Variants of a minibinder against ribonuclease VapC

The starting design is a helical minibinder of 66 residues that rests its second and third helices on a largely helical face of ribonuclease VapC from Hyphomicrobiales. All structures and binding outcomes here are computed predictions, not measured results.

Target sequence: MTGYLLDENVLREFSPRGNANVRKWIAGVDDAELRLSVATLFEKRRGAEMLKRRDPERAAAIIRGIANLEKAFADRILPVDATVVEEWTRLLGAKNKDRWDLALAATARVHRLVLVTRNIKDFEGRGTRLLNPFTDPPERIEP

Starting binder: MYTKEEIKKLAKSPRFADRITAILGTEEYDAAVSSASSSSGGLSKEEREEFERYMKELEEIFAEAQ

The predicted pose of the binder on its target:
């Protein structure tokens, strides 16, 4: 069973104005195979927290929506735990300081998932299974 | 743009992708409101009040989905 770890650039395209190929891909995938990193939800929660001063009601709606997602789908939301951090450190090496995208690649490797992202070239050669749903057919890279 | 009714349905969906999409639909209204404020000198009073009602309804929808 193949699982899919979704990158932020793919999530943005789930909206009705999103990329047609991404929307076609997500409509055809088995929903049970989808995963997110907790780090992706953290960034969305941070954005909503910063919004509180300007638009508190919308910030509250977004924060509650995230909390509901976390409660209902806890098993789909993968932590950045010590094992992932160790793998992330290996992928960073001396040259790739502060690459958040490599934390996602590390998560995908630890959990044997396909990393779904627009920018598969940024991850080539790092042993991560990749899928770019922005093309038709989707572009895949095996390690 | 998702309509209010579409977001209500997505927020209660048993599908993971649909729950994510409901959050994204809520975020889209932020971008639209911010752009209008910058470009045209802001929303009319009526537009702002309608937007605020919509956001309160979304918060309630998410609360009910628990």
């Amino acid at each position: 069973m193949t699982g899919y770890l979704l990158d932020e650039n793919v999530l943005r395209e789930f909206s009705p104005r999103g990329n047609a190929n991404v929307r076609k891909w997500i409509a055809g995938v088995d929903d049970a195979e989808l995963r997110l990193s907790v780090a992706t939800l953290f960034e969305k929660r941070r954005g909503a927290e910063m919004l509180k001063r300007r638009d508190p009601e919308r910030a509250a709606a977004i924060i509650r929506g995230i909390a509901n997602l976390e409660k209902a789908f806890a098993d789909r939301i993968l932590p950045v735990d010590a094992t992932v951090v160790e793998e992330w450190t290996r992928l960073l090496g001396a040259k790739n300081k502060d690459r958040w995208d490599l934390a996602l690649a590390a998560t995908a490797r630890v959990h044997r998932l396909v990393l779904v992202t627009r920018n598969i070239k940024d991850f080539e050669g790092r042993g991560t299974r990749l899928l770019n749903p922005f093309t038709d057919p989707p572009e895949r890279i095996e390690p | 743009m998702y309509t209010k009714e579409e977001i209500k349905k997505l927020a209660k969906s048993p599908r993971f992708a649909d729950r994510i999409t409901a959050i994204l639909g809520t975020e889209e209204y932020d971008a639209a409101v911010s752009s209008a404020s910058s470009s045209s000198g802001g929303l009319s009073k009526e537009e702002r009040e309608e937007f605020e009602r919509y956001m309160k309804e979304l918060e309630e929808i998410f609360a009910e989905a628990q």

On the binder's second helix, Phe16, Ile20, Ile23 and Leu24 cover a hydrophobic patch that includes target Leu11, Phe14, Leu36, Leu69 and Phe73. To either side, binder Arg15 and Glu27 form salt bridges with target Asp31 and Lys44, respectively. The third helix lies along the target from Glu57 to Asn68.

Trial 1. Met55Lys/Phe62Tyr/Ala63Lys is disfavored by the calculation. The original residues touch a stretch containing target Arg58 and Arg64, which might repel two added lysines. The variant has no reliable placement to confirm this, and the start remains the best design so far.

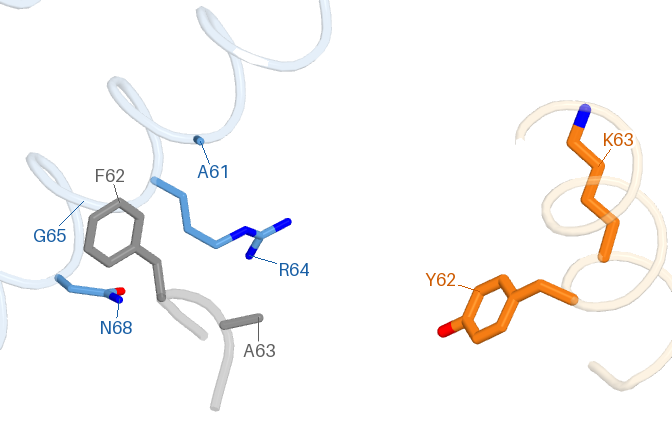
Phe62Tyr/Ala63Lys is overlaid on the earlier pose near target Arg64 and Asn68, with old side chains gray, new ones orange and target residues blue. Here and below, any dashes link polar atoms that lie close in one sampled model; the description keeps to bonds found in a majority of the models.

Trial 2. Glu27Lys/Phe51Arg/Gln66Arg is predicted to bind more weakly and is dropped. Its position on the target is uncertain, but charge repulsion is plausible: lysine replaces the acidic partner of target Lys44, and arginine replaces a ring lying against target Arg58.

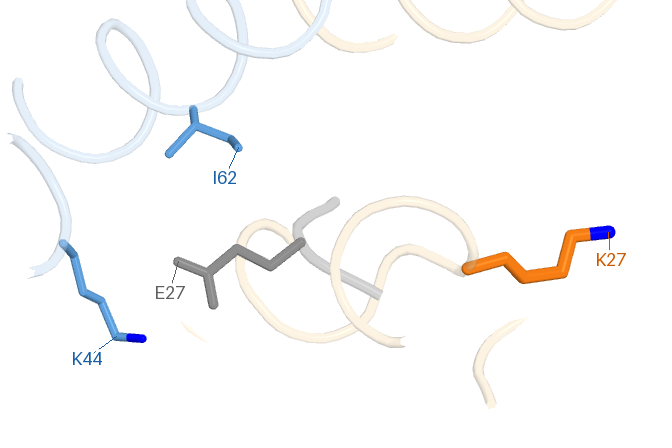
Glu27Lys is overlaid on the earlier pose beside target Lys44 and Ile62.

Trial 3. Ala17Gly/Arg19Gly/Thr26Phe gives a predicted loss. In the start, binder Arg19 leans on target Leu69 and Phe73, and Thr26 on target Ile62. The new contacts cannot be assigned, though glycine would remove the arginine's packing and tends to loosen helices.

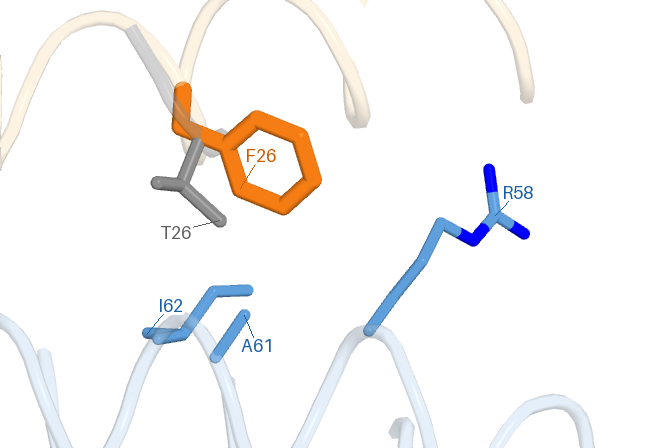
Thr26Phe appears with target Arg58, Ala61 and Ile62.

Trial 4. Ile20Val/Ile23Thr is computed to be unfavorable. Both isoleucines meet target Leu69, and binder Ile20 also reaches target Leu11, Phe14 and Leu36. No dependable arrangement emerges, but shorter side chains, one of them polar, probably cover this patch less well.

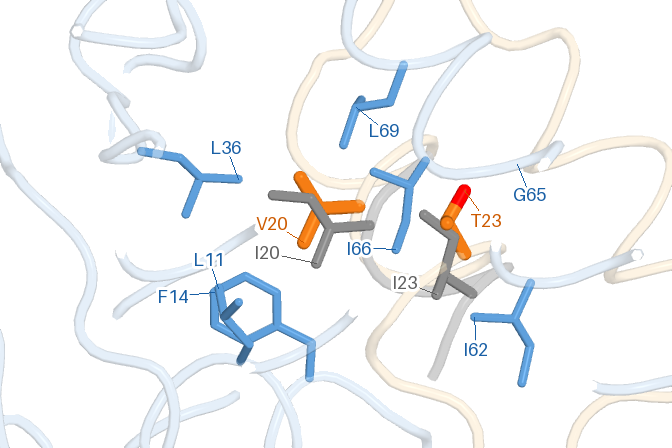
Ile20Val/Ile23Thr is shown with target Leu11, Phe14, Leu36 and Leu69.

Trial 5. Arg15Ala/Thr21Asn/Thr26Arg is predicted to be damaging. Alanine cannot keep the salt bridge to target Asp31, and the new arginine puts charge where threonine met target Ile62. Binder Thr21 only grazed target Phe14. With the variant's placement unresolved, the cause stays open.

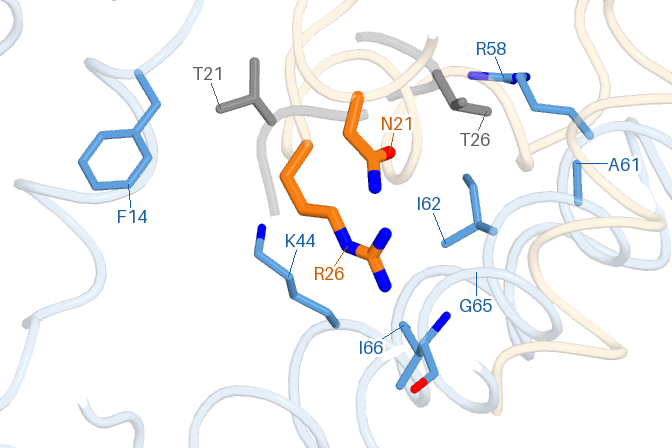
Thr21Asn/Thr26Arg is overlaid on the earlier pose near target Phe14, Lys44, Arg58 and Ile62.

Trial 6. For Glu59Trp/Phe62Asn, the calculation predicts a loss. The changes remove the charge that pairs with target Arg64 and the ring covering target Ala61, Arg64 and Gly65. Either could matter, and the model does not establish where the replacements sit.

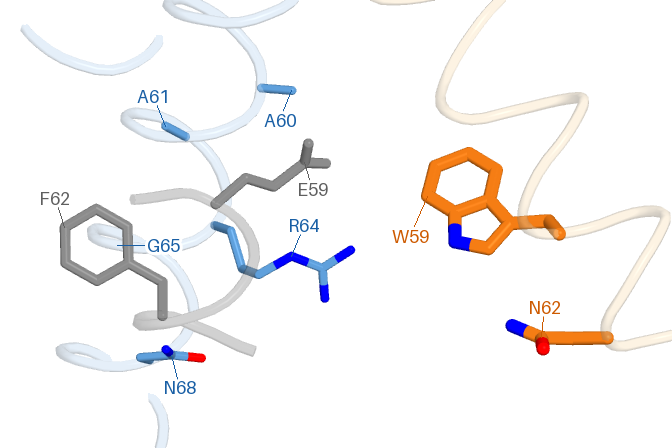
Glu59Trp/Phe62Asn is overlaid on the earlier pose by target Ala61, Arg64 and Asn68.

Trial 7. Phe16Tyr/Ile23Val/Met55Lys is disfavored by the calculation and yields no trustworthy complex. Binder Phe16 sits among target Leu34, Leu36, Leu69 and Phe73, where a hydroxyl may be costly to bury. Trimming binder Ile23 or placing lysine near target Arg58 could also contribute.

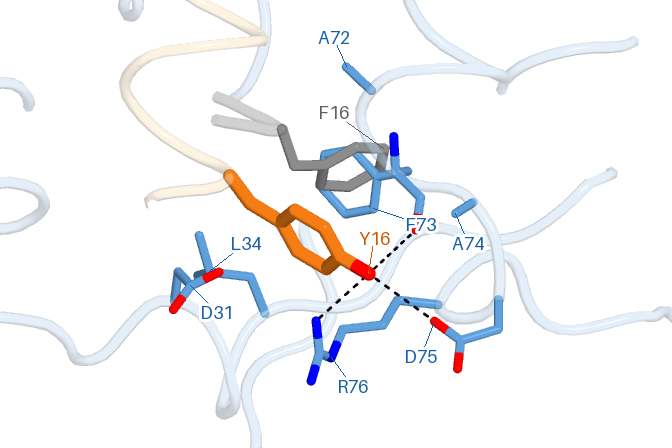
Phe16Tyr appears with target Asp31, Leu34, Phe73 and Arg76.

Trial 8. Phe16His/Ile20Leu/Ile23Val is predicted to bind more weakly. All three original side chains contact target Leu69. Their replacements are more polar, differently branched or smaller, which may spoil the hydrophobic fit, although the new geometry is undetermined.

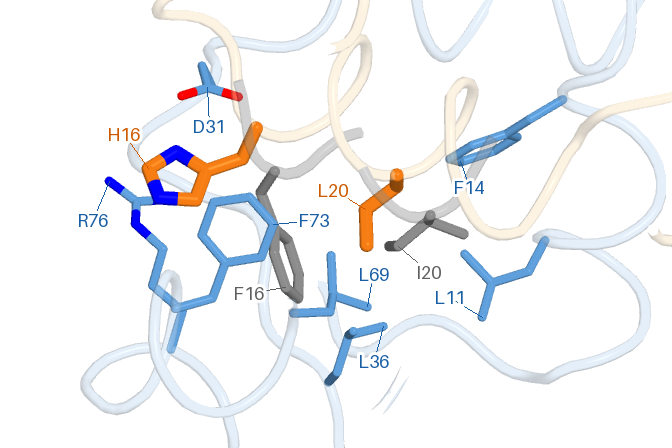
Phe16His/Ile20Leu is shown with target Leu11, Phe14, Leu69 and Phe73.

Trial 9. Ala17Leu/Phe62Tyr is computed to be unfavorable, so the start still stands. The original residues hydrogen-bond to target Asp31 and Asn68, respectively, through backbone atoms that the changes preserve. The variant cannot be placed reliably, and the contacts do not explain the result.

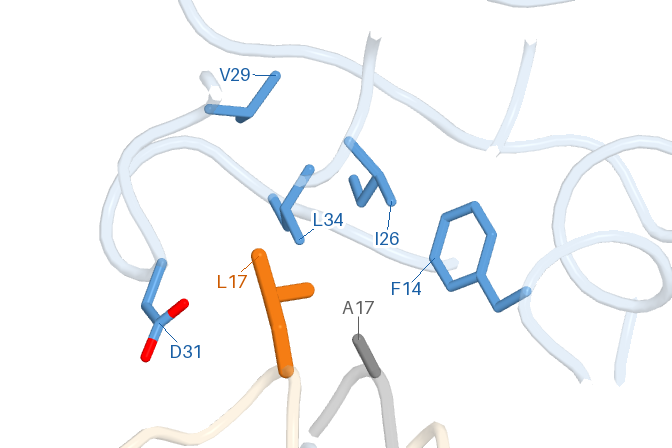
Ala17Leu appears with target Phe14, Ile26, Val29 and Asp31.

Trial 10. Thr26Phe/Ala63Tyr brings a large predicted gain and becomes the best design so far. Where alanine touched target Arg64, binder Tyr63 hydrogen-bonds to target Asn68 and lies against Lys71. Binder Phe26 gives up threonine's contact with target Ile62 and only brushes Asn68. The whole binder shifts: its Phe16 gains target Leu6, Phe14 and Asp31 as packing partners while leaving Arg35 and Leu69. This reseating may underlie the gain, which cannot be assigned to either change alone.

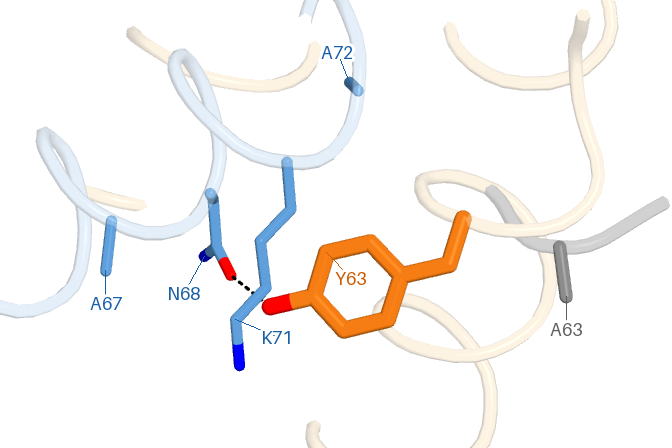
Ala63Tyr is shown near target Asn68 and Lys71, with the old binder laid onto the new pose.

Trial 11. Asp30Met/Ser35Phe/Tyr63His is predicted to bind more weakly than the trial 10 design and is set aside. Binder Met30 still touches target Arg64 but cannot form the salt bridge. Binder Phe35 loses serine's hydrogen bond to target Asp55, and His63 keeps target Lys71 without bonding to Asn68. These polar losses may outweigh contacts gained elsewhere.

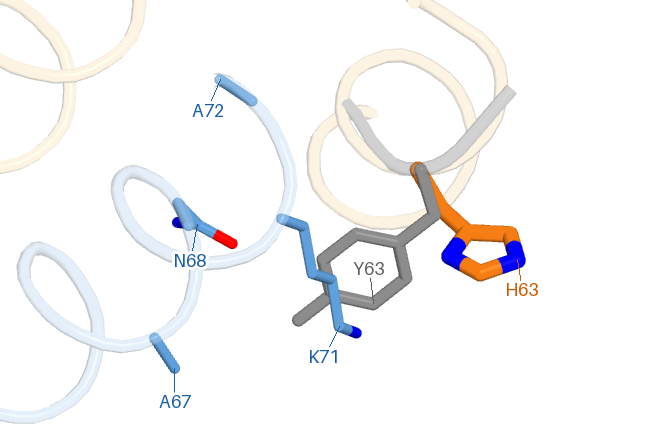
Tyr63His appears with target Ala67, Asn68, Lys71 and Ala72.

Trial 12. Arg15Phe/Ala17Met/Ser35Asp is strongly disfavored by the calculation. The salt bridge to target Asp31 becomes impossible, methionine may crowd target Phe14 and Ile26, and aspartate may repel serine's former partner, target Asp55. These inferences rest on the old contacts, since the new ones are unresolved.

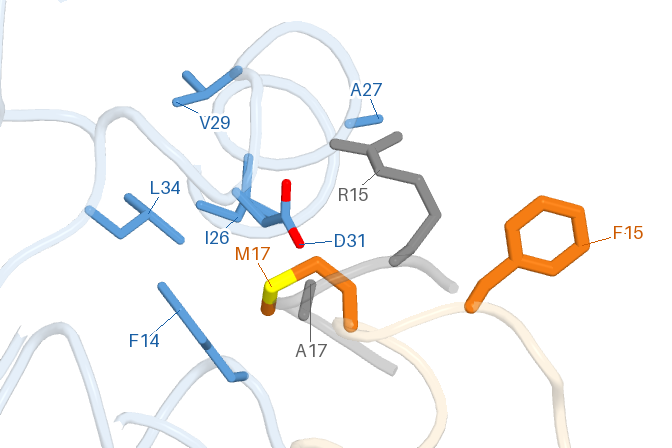
Arg15Phe/Ala17Met is shown with target Phe14, Ile26 and Asp31.

Trial 13. With Glu27Trp/Ser35His/Ser38Gln, the predicted loss is large. Tryptophan cannot replace glutamate's charge at target Lys44 and may be too bulky beside Ile62 and Gly65. Larger side chains also replace the serines facing target Asp55 and Glu57. No convincing binding mode remains to distinguish these effects.

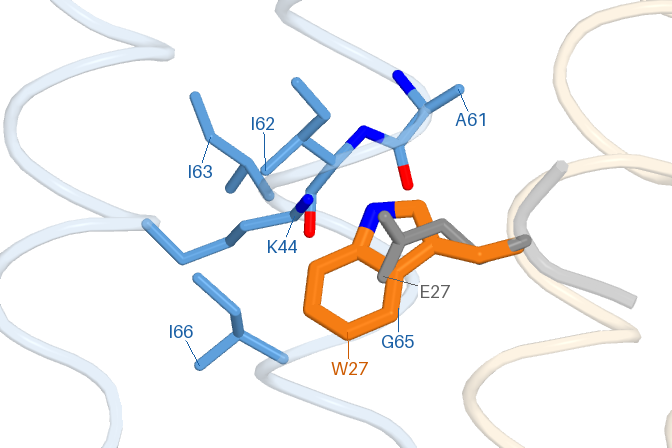
Glu27Trp appears with target Lys44, Ile62 and Gly65.

Trial 14. Arg19Trp/Ile20Val/Ser38Asn is predicted to be severely damaging, leaving the trial 10 design in place. There, binder Arg19 hydrogen-bonds to the backbone of target Ala72 and joins binder Ile20 against target Phe73, while Ser38 meets target Glu57. Disturbed packing around target Phe73 is a possible cause, but the variant's orientation is unclear.

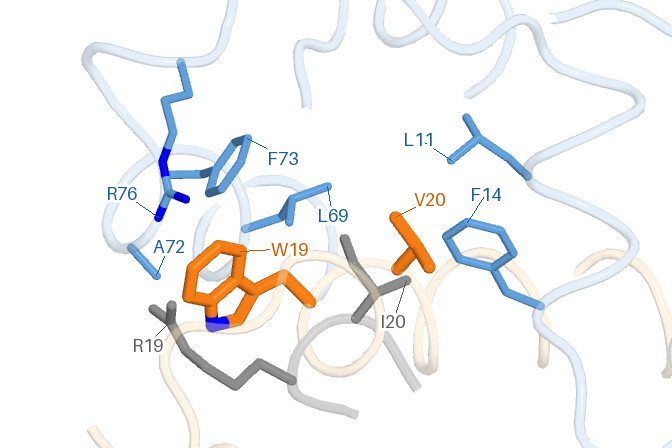
Arg19Trp/Ile20Val is shown with target Leu11, Phe14, Ala72 and Phe73.

Trial 15. Phe16Met/Gly25Ala/Tyr63Ala is favored by the calculation and carried forward. Flexible, nonpolar Met16 keeps the ring's contacts with target Leu34, Leu36, Phe73 and Arg76 but releases Leu6 and Phe14. Binder Ala25 reaches target Pro16, unlike glycine, and may steady the helix. Binder Arg15 trades its salt bridge for hydrogen bonds to the backbone of target Ile26 and Val29. Binder Ala63 loses the bond to target Asn68, suggesting that tyrosine is dispensable in this combination.

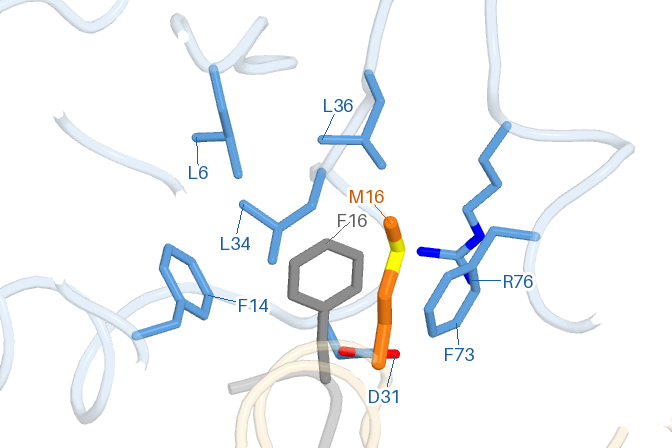
Phe16Met appears with target Leu34, Leu36, Phe73 and Arg76.

Trial 16. Ser34Asn/Ser38Ala/Met55Arg is predicted to bind more tightly and becomes the best design so far. Binder Asn34 and Ala38 touch target Glu57 as the serines did, while Arg55 loses methionine's contact with target Arg64. The contacts offer no clear explanation, though alanine's preference for helices might help.

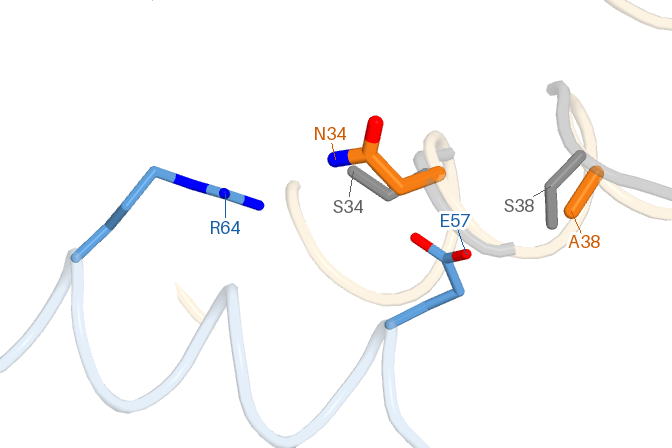
Ser34Asn/Ser38Ala is shown with target Glu57 and Arg64.

Trial 17. Ile20Ala/Glu27Val/Phe62Trp is computed to be highly unfavorable and is not kept. Binder Ala20 retains target Phe73 but no longer reaches Leu11 or Phe14, and binder Val27 loses the salt bridge to target Lys44. Binder Trp62 touches target Asn68 as phenylalanine did, so the first two changes seem the likelier causes.

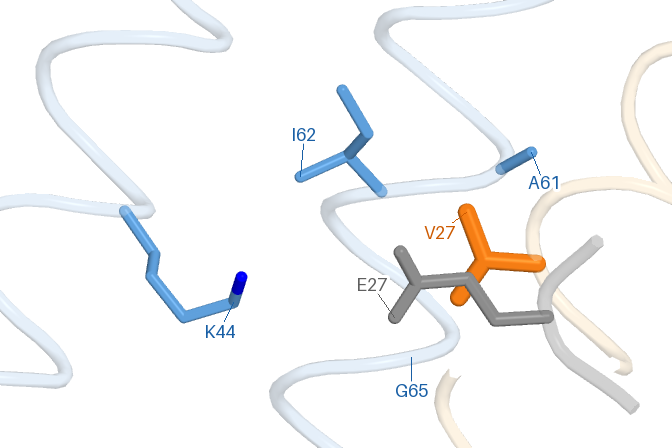
Glu27Val appears with target Lys44, Ala61 and Ile62.

The best design overall is that of trial 16, predicted to bind far more tightly than the start. It carries Phe16Met/Gly25Ala/Thr26Phe/Ser34Asn/Ser38Ala/Met55Arg, with position 63 back at alanine.

Final binder: MYTKEEIKKLAKSPRMADRITAILAFEEYDAAVNSASASSGGLSKEEREEFERYRKELEEIFAEAQ

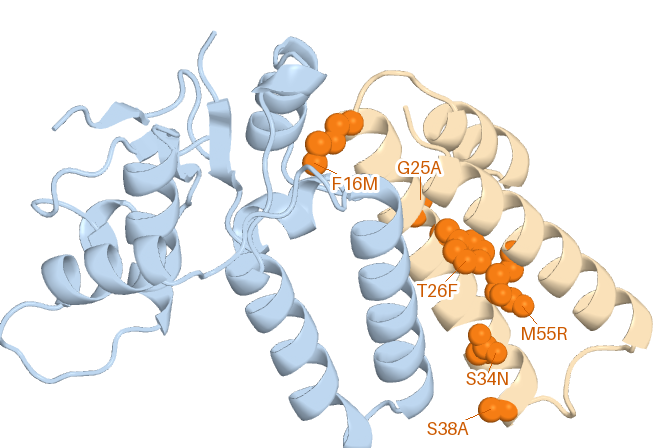
The final complex has the target in pale blue, the binder in pale orange and side chains that differ from the start as orange spheres.

The predictions favor an interface carried mainly by the binder's second helix, although every trial combines changes, so preferences at single positions are inferred. At its center are nonpolar side chains: Met16 against target Leu34, Leu36 and Phe73, Ile20 against target Leu11, Phe14 and Phe73, and Ile23 against target Leu69. Alanines at binder positions 17 and 25 fit beside target Phe14 and Pro16.

Around this center, the favored design keeps polar partners: binder Arg15 for the backbone of target Ile26 and Val29, Thr21 for target Arg23 and the Phe14 backbone, and acidic Glu27 and Asp30 for target Lys44 and Arg64. The calculation disfavors combinations that shorten binder Ile20 or Ile23, put a polar ring at position 16, enlarge Ala17, replace Arg15 or Arg19, or remove the negative charge at position 27 or 30.